Mutations in a minibinder against a PepSY domain-containing protein

The target is a PepSY domain-containing protein from Pseudomonadota.

Target sequence, which may be one domain of the protein: MRYLTLPALLLCSPFALAATECTNADQSTWQDPERFQAQLKEQGYQISKFKITEGNCYEIYGFDKDKRKVEIYHDPVTGKAVKTEIAD

Starting binder sequence: PSSELVRNFFFKIDDAFEYVFSKMDKNSEAYKELEKLKEKLYDEFFEIPDKMPLDEEFLKFRKDMAKRIRSEVEDFLKRHGLEHLFEEFLKLTQ

Co-folded model of the target and the binder:
Amino acid sequence: MRYLTLPALLLCSPFALAATECTNADQSTWQDPERFQAQLKEQGYQISKFKITEGNCYEIYGFDKDKRKVEIYHDPVTGKAVKTEIAD
Amino acid sequence: PSSELVRNFFFKIDDAFEYVFSKMDKNSEAYKELEKLKEKLYDEFFEIPDKMPLDEEFLKFRKDMAKRIRSEVEDFLKRHGLEHLFEEFLKLTQ
């Protein structure tokens, strides 16, 4: 009798913190990165650093309309903020 | 590493660069050169933290990166006769 074991391997990652996830949508549906940044600047944001994350986010470090230091993760499809952190 | 550690270090370095920029002519070639140097260093900084799951690993990298940034900026300031700005830049990155 051959025994089939389904390995239910949830590998416990040594990483306690999961990366922020923004979308599962194909990259072909994402806003153009340069147009996204231009639109954000037009809204009064200052962008010090832009990056595309492993969680499929458009992440910025910069300043909001009130000159607060912010780190914001955006859904690259809709351009909506998914997570916002304000630095001291 | 935690996003808080990365964010706090980034803005410390960004504040230090803003200090130097605030003392320079925005239209000068030196200003444009410093913008390019900053962009290069920021790109290099952000390539690494995603590969460092532990805060302890990031803190070691942060020390090394800060030393690299200070050295690069000191060289820049000397080349442009702005070495008097380095003492405050150094303080702001610590």
């Amino acid at each position: 009798m051959r025994y089939l074991t389904l390995p239910a391997l949830l590998l416990c990652s040594p990483f306690a913190l999961a990366a922020t996830e923004c979308t599962n949508a194909d990259q072909s549906t994402w806003q153009d990165p340069e147009r996204f940044q231009a639109q954000l600047k037009e809204q009064g944001y200052q962008i010090s650093k832009f990056k595309i994350t492993e969680g499929n986010c458009y992440e910025i470090y910069g300043f909001d309309k009130d000159k607060r230091k912010v780190e914001i993760y955006h859904d690259p499809v809709t351009g909506k903020a998914v997570k916002t952190e304000i630095a001291d | 590493p935690s996003s808080e550690l990365v964010r706090n270090f980034f803005f410390k370095i960004d504040d230090a660069f803003e200090y130097v920029f605030s003392k320079m002519d925005k239209n000068s070639e030196a200003y444009k050169e410093l913008e390019k140097l900053k962009e290069k260093l920021y790109d290099e900084f952000f390539e690494i933290p995603d590969k460092m799951p532990l805060d302890e690993e990031f803190l070691k990298f942060r020390k090394d990166m800060a030393k690299r940034i200070r050295s690069e900026v000191e060289d820049f300031l000397k080349r442009h006769g702005l070495e008097h700005l380095f003492e405050e830049f150094l303080k702001l990155t610590q």

All structures here are predicted, and the binding outcomes are computed from their interfaces rather than measured.

1. The first candidate changes D to W at position 50, in helix 2 of the binder, where the aspartate forms a salt bridge with target K51. Predicted binding is much weaker than for the starting design, which remains the running best. The model cannot place the candidate reliably on the target. Losing the charge pair and adding a bulky ring may both contribute.

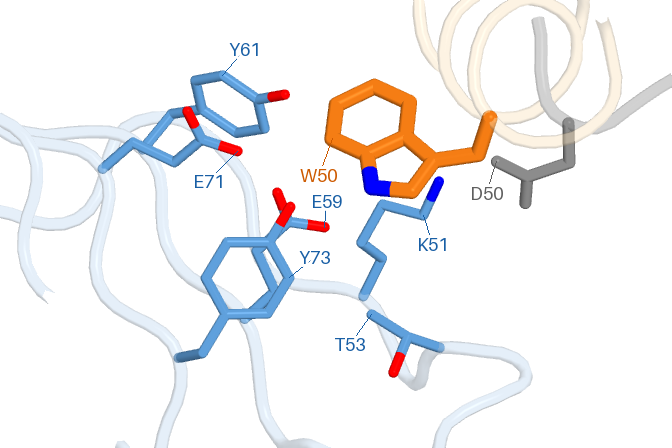
D to W at position 50, overlaid on the earlier pose, with the old side chain gray, the new one orange and target residues, including K51, E59 and Y61, blue. Throughout, dashed lines are the polar contacts of just the one model drawn; the text counts only contacts that most of the models share.

2. The mutation E to I at position 18 replaces a helix 1 glutamate that has no consistent contact with the target. Predicted affinity increases, and this candidate becomes the running best. The isoleucine rests against target F63, a ring that binder F11 also touches. A branched nonpolar side chain probably covers this ring better than a carboxylate can, extending the hydrophobic patch.

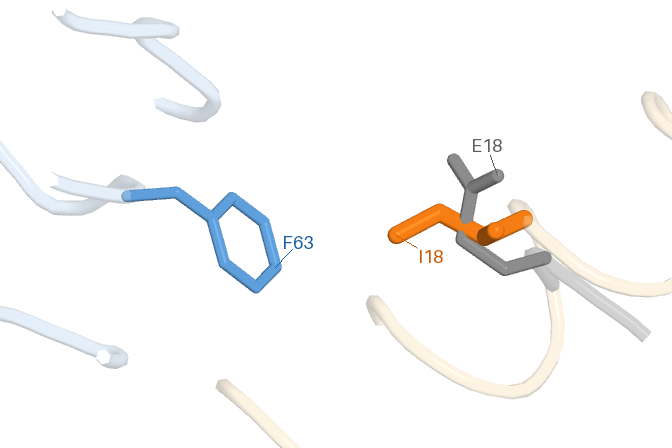
E to I at position 18, with target F63.

3. With I18 in place, the next candidate changes E to L at position 47, a helix 2 site with no lasting target contact. Predicted binding is weaker, and the mutation is dropped. The leucine lies against target Y61, but the binder sits differently. A new hydrophobic side chain may favor a competing arrangement, so gaining a contact need not improve the interface.

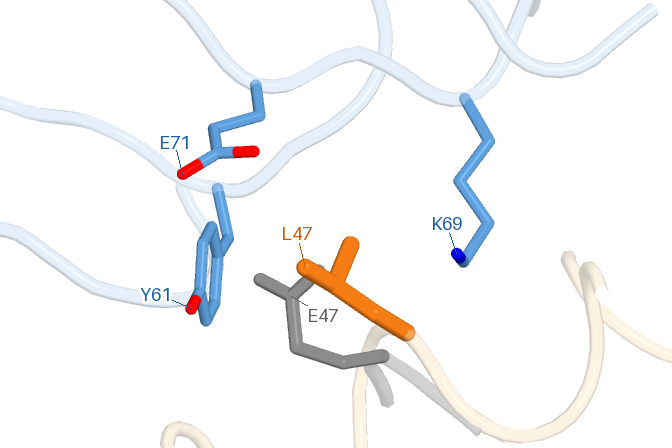
E to L at position 47, with the old binder overlaid on the new pose and target Y61, K69 and E71 drawn.

4. The mutation F to W at position 10 enlarges a helix 1 ring that packs against target S48, K49 and Y61. Predicted affinity decreases sharply, so F10 stays. No dependable bound arrangement emerges, which suggests that the space between these target residues accepts a phenyl ring but not the larger indole.

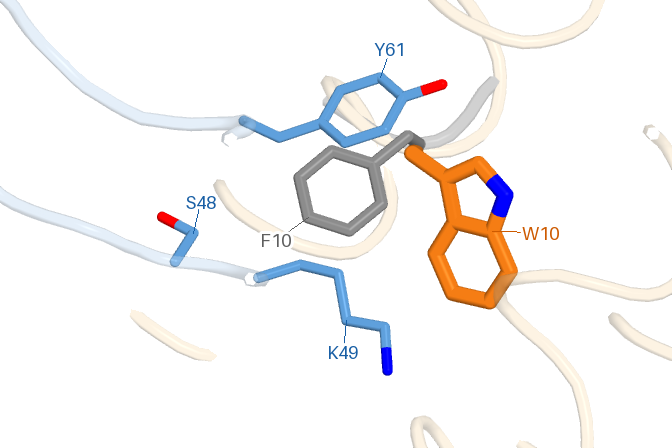
F to W at position 10, overlaid on the earlier pose beside target S48, K49 and Y61.

5. This candidate combines R to N at position 7 with F to Q at position 46. In the running best, binder R7 forms a salt bridge with target E71 and lies against Y61, E85 and A87, while binder F46 makes a backbone hydrogen bond to target K51. Predicted binding is far weaker, and neither mutation is kept. The binder's placement is uncertain. A charge pair and an aromatic ring disappear together, and either loss could be responsible.

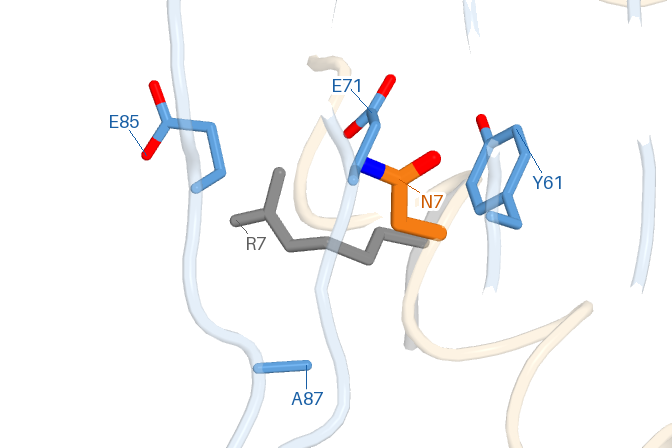
R to N at position 7, overlaid on the earlier pose with target Y61, E71, E85 and A87.

6. In helix 4, H to Y at position 84 alters a residue with no regular target contact. Predicted binding is stronger, and Y84 joins I18 in the running best. The tyrosine does not engage the target either, so the contacts do not explain the gain. An effect on the binder's own fold is one possibility.

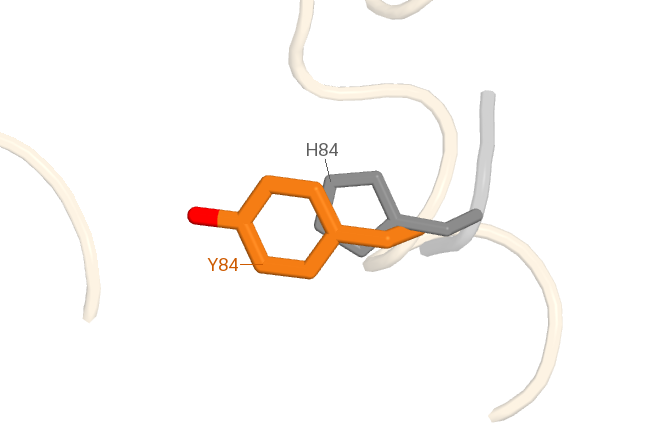
H to Y at position 84, with no target residue near enough to draw.

7. The mutation R to K at position 7 keeps the positive charge of the arginine that pairs with target E71 and packs along Y61, E85 and A87. Predicted affinity decreases greatly, and R7 is retained. The lysine instead touches target F63 and K67, without the salt bridge, and binder F11 loses its contact with target V70. Charge alone seems insufficient: arginine's flat guanidinium group may be needed to pair with the carboxylate while packing beside the tyrosine.

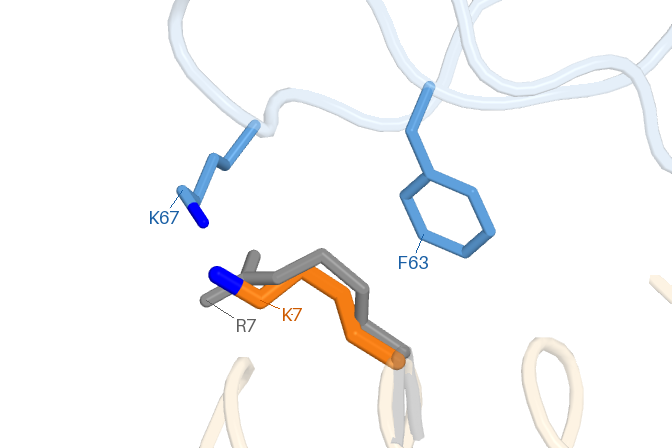
R to K at position 7, with the old binder overlaid on the new pose near target F63 and K67.

8. Two rings gain hydroxyl groups through F to Y at position 10 and F to Y at position 46. Both phenylalanines contact target K49 and Y61, with the first also reaching S48 and the second K51. The candidate has much weaker predicted binding and is discarded. It has no well-defined position on the target. Burying a hydroxyl without a partner is costly and could matter at either site.

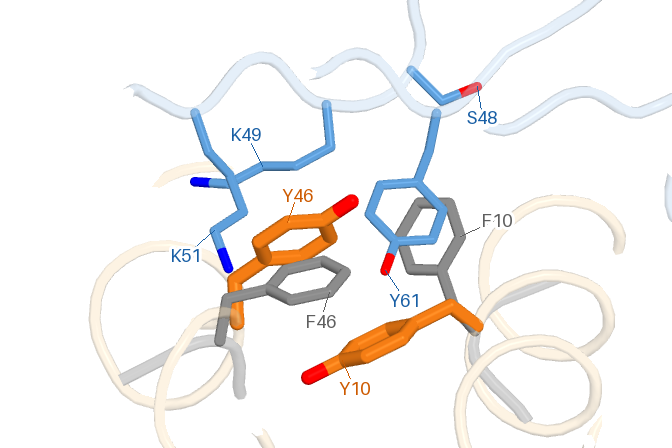
F to Y at positions 10 and 46, overlaid on the earlier pose with target S48, K49, K51 and Y61.

9. The next candidate pairs F to N at position 10 with Y to L at position 42. Binder F10 sits against target S48, K49 and Y61, whereas binder Y42, in helix 2, only grazes S48 and K49. Predicted affinity decreases steeply, leaving the running best unchanged. The modelled complex is unreliable, perhaps because two aromatic rings are removed from the same patch, although their effects cannot be separated here.

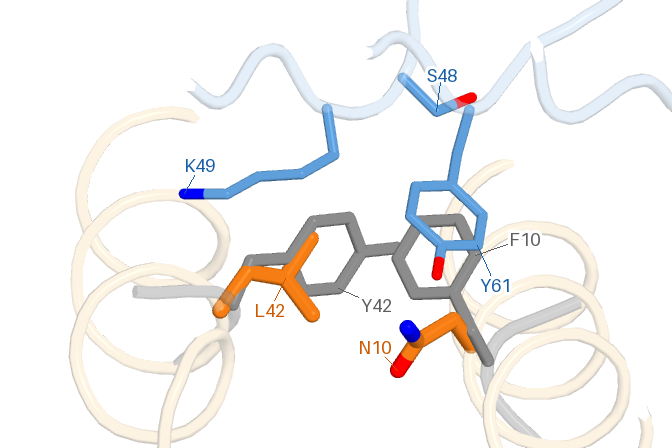
F to N at position 10 and Y to L at position 42, overlaid on the earlier pose with target S48, K49 and Y61.

10. Here F to N at position 10 appears alone, removing the ring that covers target S48, K49 and Y61. Predicted binding is again far weaker, and F10 is kept. This mutation is enough to leave the placement uncertain without any change at position 42. Since both small, polar asparagine and large tryptophan fare badly, the site probably requires a nonpolar group of closely matched size.

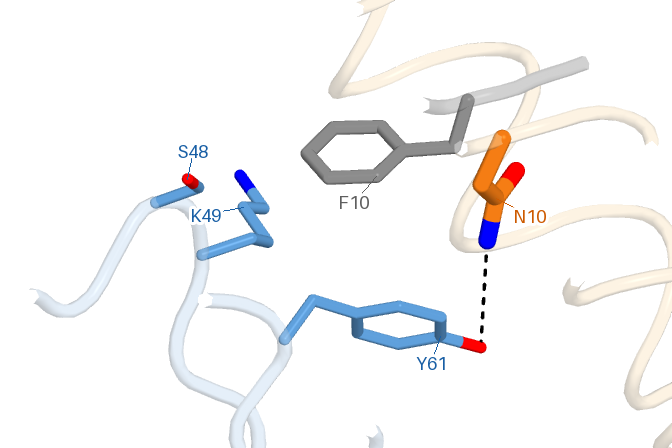
F to N at position 10, with target S48, K49 and Y61.

11. The mutation D to Y at position 14 replaces a helix 1 aspartate that hydrogen bonds to target S48. There is a large decrease in predicted affinity, so D14 remains. The model finds no convincing way to seat the binder. A short carboxylate is a good partner for a serine hydroxyl, whereas tyrosine likely breaks that bond and crowds the surrounding strand.

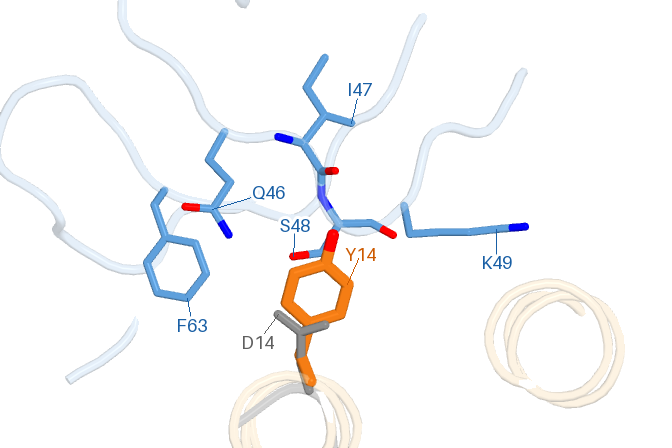
D to Y at position 14, overlaid on the earlier pose near target Q46, S48, K49 and F63.

12. This candidate carries only F to Y at position 46, where the helix 2 phenylalanine packs against target K49, K51 and Y61. Predicted binding is much weaker, and the mutation is rejected. The binder adopts another pose, in which the tyrosine touches target S48, Y61 and K69, hydrogen bonds to S48 and the G62 backbone, and makes a backbone hydrogen bond to K69. The original site apparently accommodates the hydroxyl poorly. This could also account for candidate 8, leaving the effect of tyrosine at position 10 unresolved.

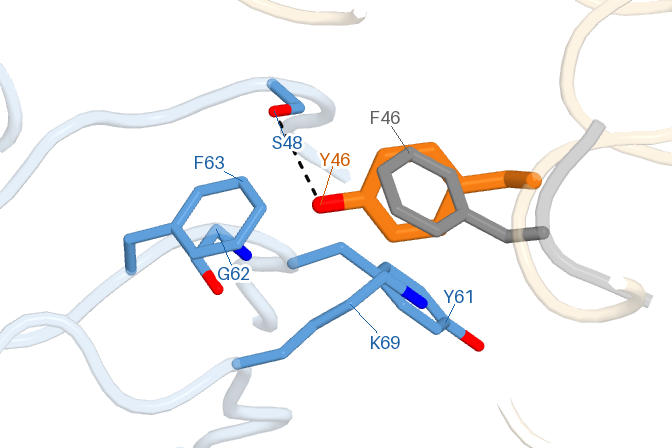
F to Y at position 46, with the old binder overlaid on the new pose among target S48, Y61, G62 and K69.

13. The single mutation R to N at position 7 shortens the side chain that bridges to target E71 and contacts Y61, E85 and A87. Predicted affinity decreases sharply, and the running best stands. No trustworthy pose results. Asparagine has neither the charge nor the reach of arginine, and together with the lysine result this suggests that the site depends on both charge and shape.

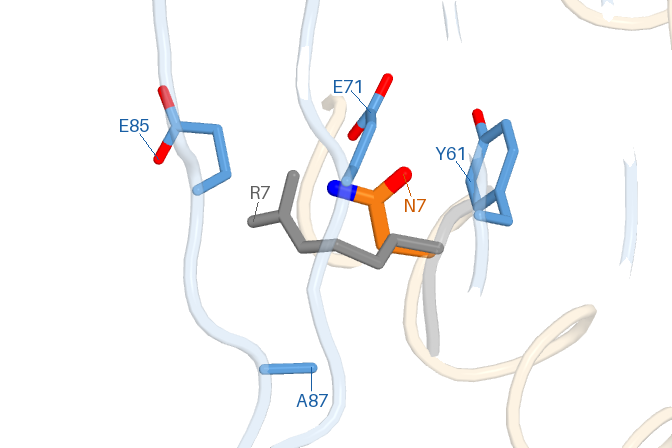
R to N at position 7, superimposed on the earlier pose beside target Y61, E71, E85 and A87.

14. The mutations D to Q at position 14 and F to W at position 46 come together. Binder D14 hydrogen bonds to target S48, and binder F46 lies against target K49, K51 and Y61. The pair gives far weaker predicted binding and is not carried forward. The glutamine still bonds to S48, but the pose changes: the tryptophan contacts target S48, Y61, G62, F63 and K69, with a backbone hydrogen bond to K69. The resemblance to candidate 12 points to the larger ring, though the glutamine may contribute.

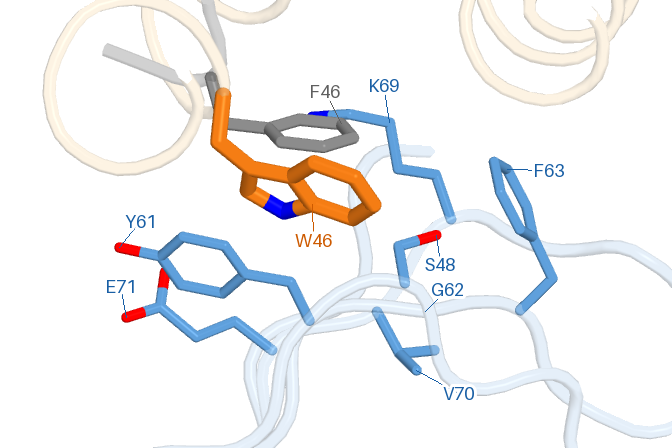
F to W at position 46, with the old binder overlaid on the new pose among target S48, Y61, G62, F63 and K69.

15. In helix 2, K to N at position 38 changes a lysine that only brushes target S48. Predicted affinity decreases greatly, so K38 stays. The candidate cannot be positioned with confidence, and so slight a contact does not explain the loss. Asparagine's lower tendency to form helices may play a part.

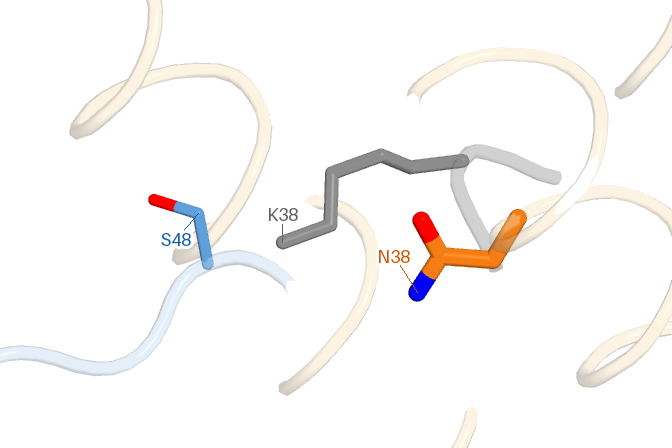
K to N at position 38, with target S48.

16. This candidate combines M to L at position 52, in a loop, with R to S at position 62, in helix 3. Neither original residue contacts the target consistently. Predicted affinity increases, and both mutations enter the running best. The new residues also lack steady target contacts, so any benefit is presumably indirect and cannot be assigned to either one.

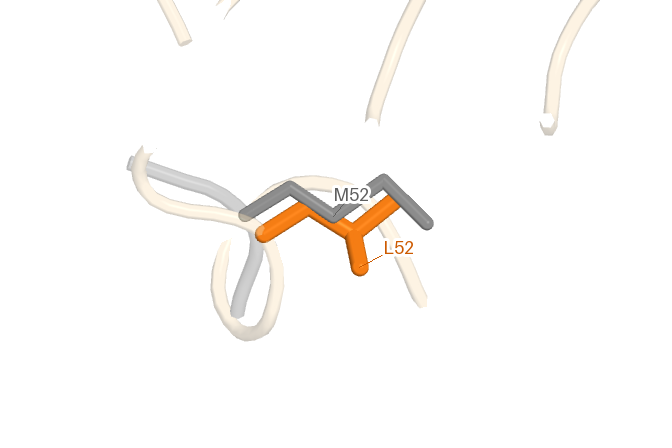
M to L at position 52, with no target residue within drawing range.

17. The mutation F to V at position 11 shrinks a helix 1 residue that nestles among target Y61, G62, F63, K69, V70 and A87. Predicted binding is much weaker, and F11 is retained. The binder shifts to a different pose, with the valine against target Q46. Valine is probably too short to fill the space over target G62, which has no side chain and so leaves room for a ring.

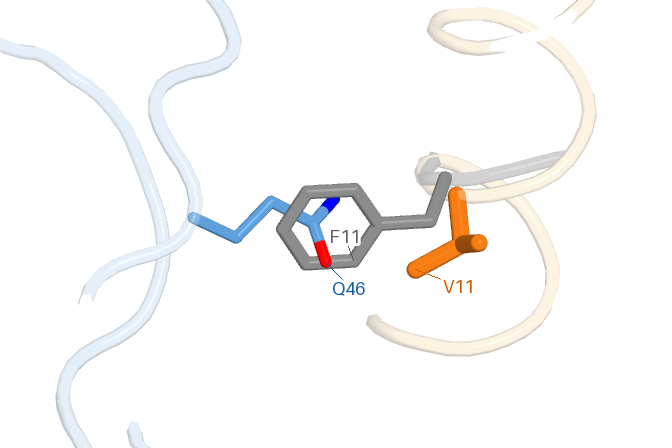
F to V at position 11, with the old binder overlaid on the new pose and target Q46 drawn.

18. This candidate joins F to W at position 11 with L to F at position 54. Binder F11 contacts target Y61, G62, F63, K69, V70 and A87, while binder L54, in a loop, has no persistent target partner. Predicted affinity decreases steeply, and both mutations are dropped. The bound arrangement is uncertain. Tryptophan may overfill the site that valine seems to underfill, but an effect of the loop mutation cannot be excluded.

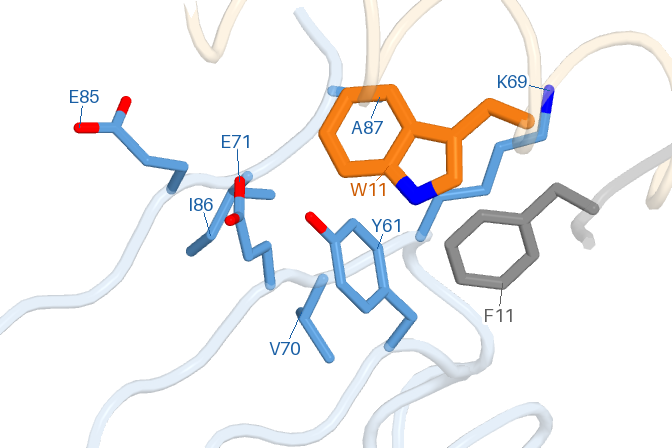
F to W at position 11, with target residues including Y61, K69, V70 and A87.

The best design overall is candidate 16, which carries E to I at position 18, M to L at position 52, R to S at position 62 and H to Y at position 84. Its predicted binding is far stronger than that of the starting design, and its interface is modelled with confidence.

Final binder sequence: PSSELVRNFFFKIDDAFIYVFSKMDKNSEAYKELEKLKEKLYDEFFEIPDKLPLDEEFLKFSKDMAKRIRSEVEDFLKRHGLEYLFEEFLKLTQ

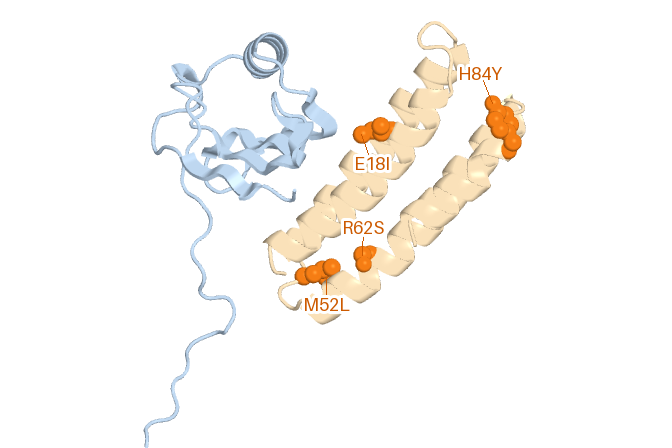
The whole final complex, with the target pale blue, the binder pale orange and side chains that differ from the start as orange spheres.

Against this target, the predictions favor a binder that covers the strands around target Y61 with phenylalanines at positions 10, 11 and 46. They also favor arginine at position 7, where it pairs with target E71, and a nonpolar side chain such as isoleucine at position 18, over target F63. Acidic residues complete the modelled interface: binder D14 hydrogen bonds to target S48, and binder D15 and D43 form salt bridges with target K69 and K49, respectively. Binder P53 also rests on target F15, although positions 15, 43 and 53 are not tested by mutation. Binder D50 and K38 appear worth keeping, each on the evidence of one replacement.

The predictions disfavor shrinking or enlarging the central rings, adding a hydroxyl at position 46, exchanging R7 even for lysine, placing bulky aromatics at positions 14 or 50, and putting leucine at position 47. The computed gains come from leaving the central residues intact while extending the nonpolar patch at its edge or changing residues outside the interface.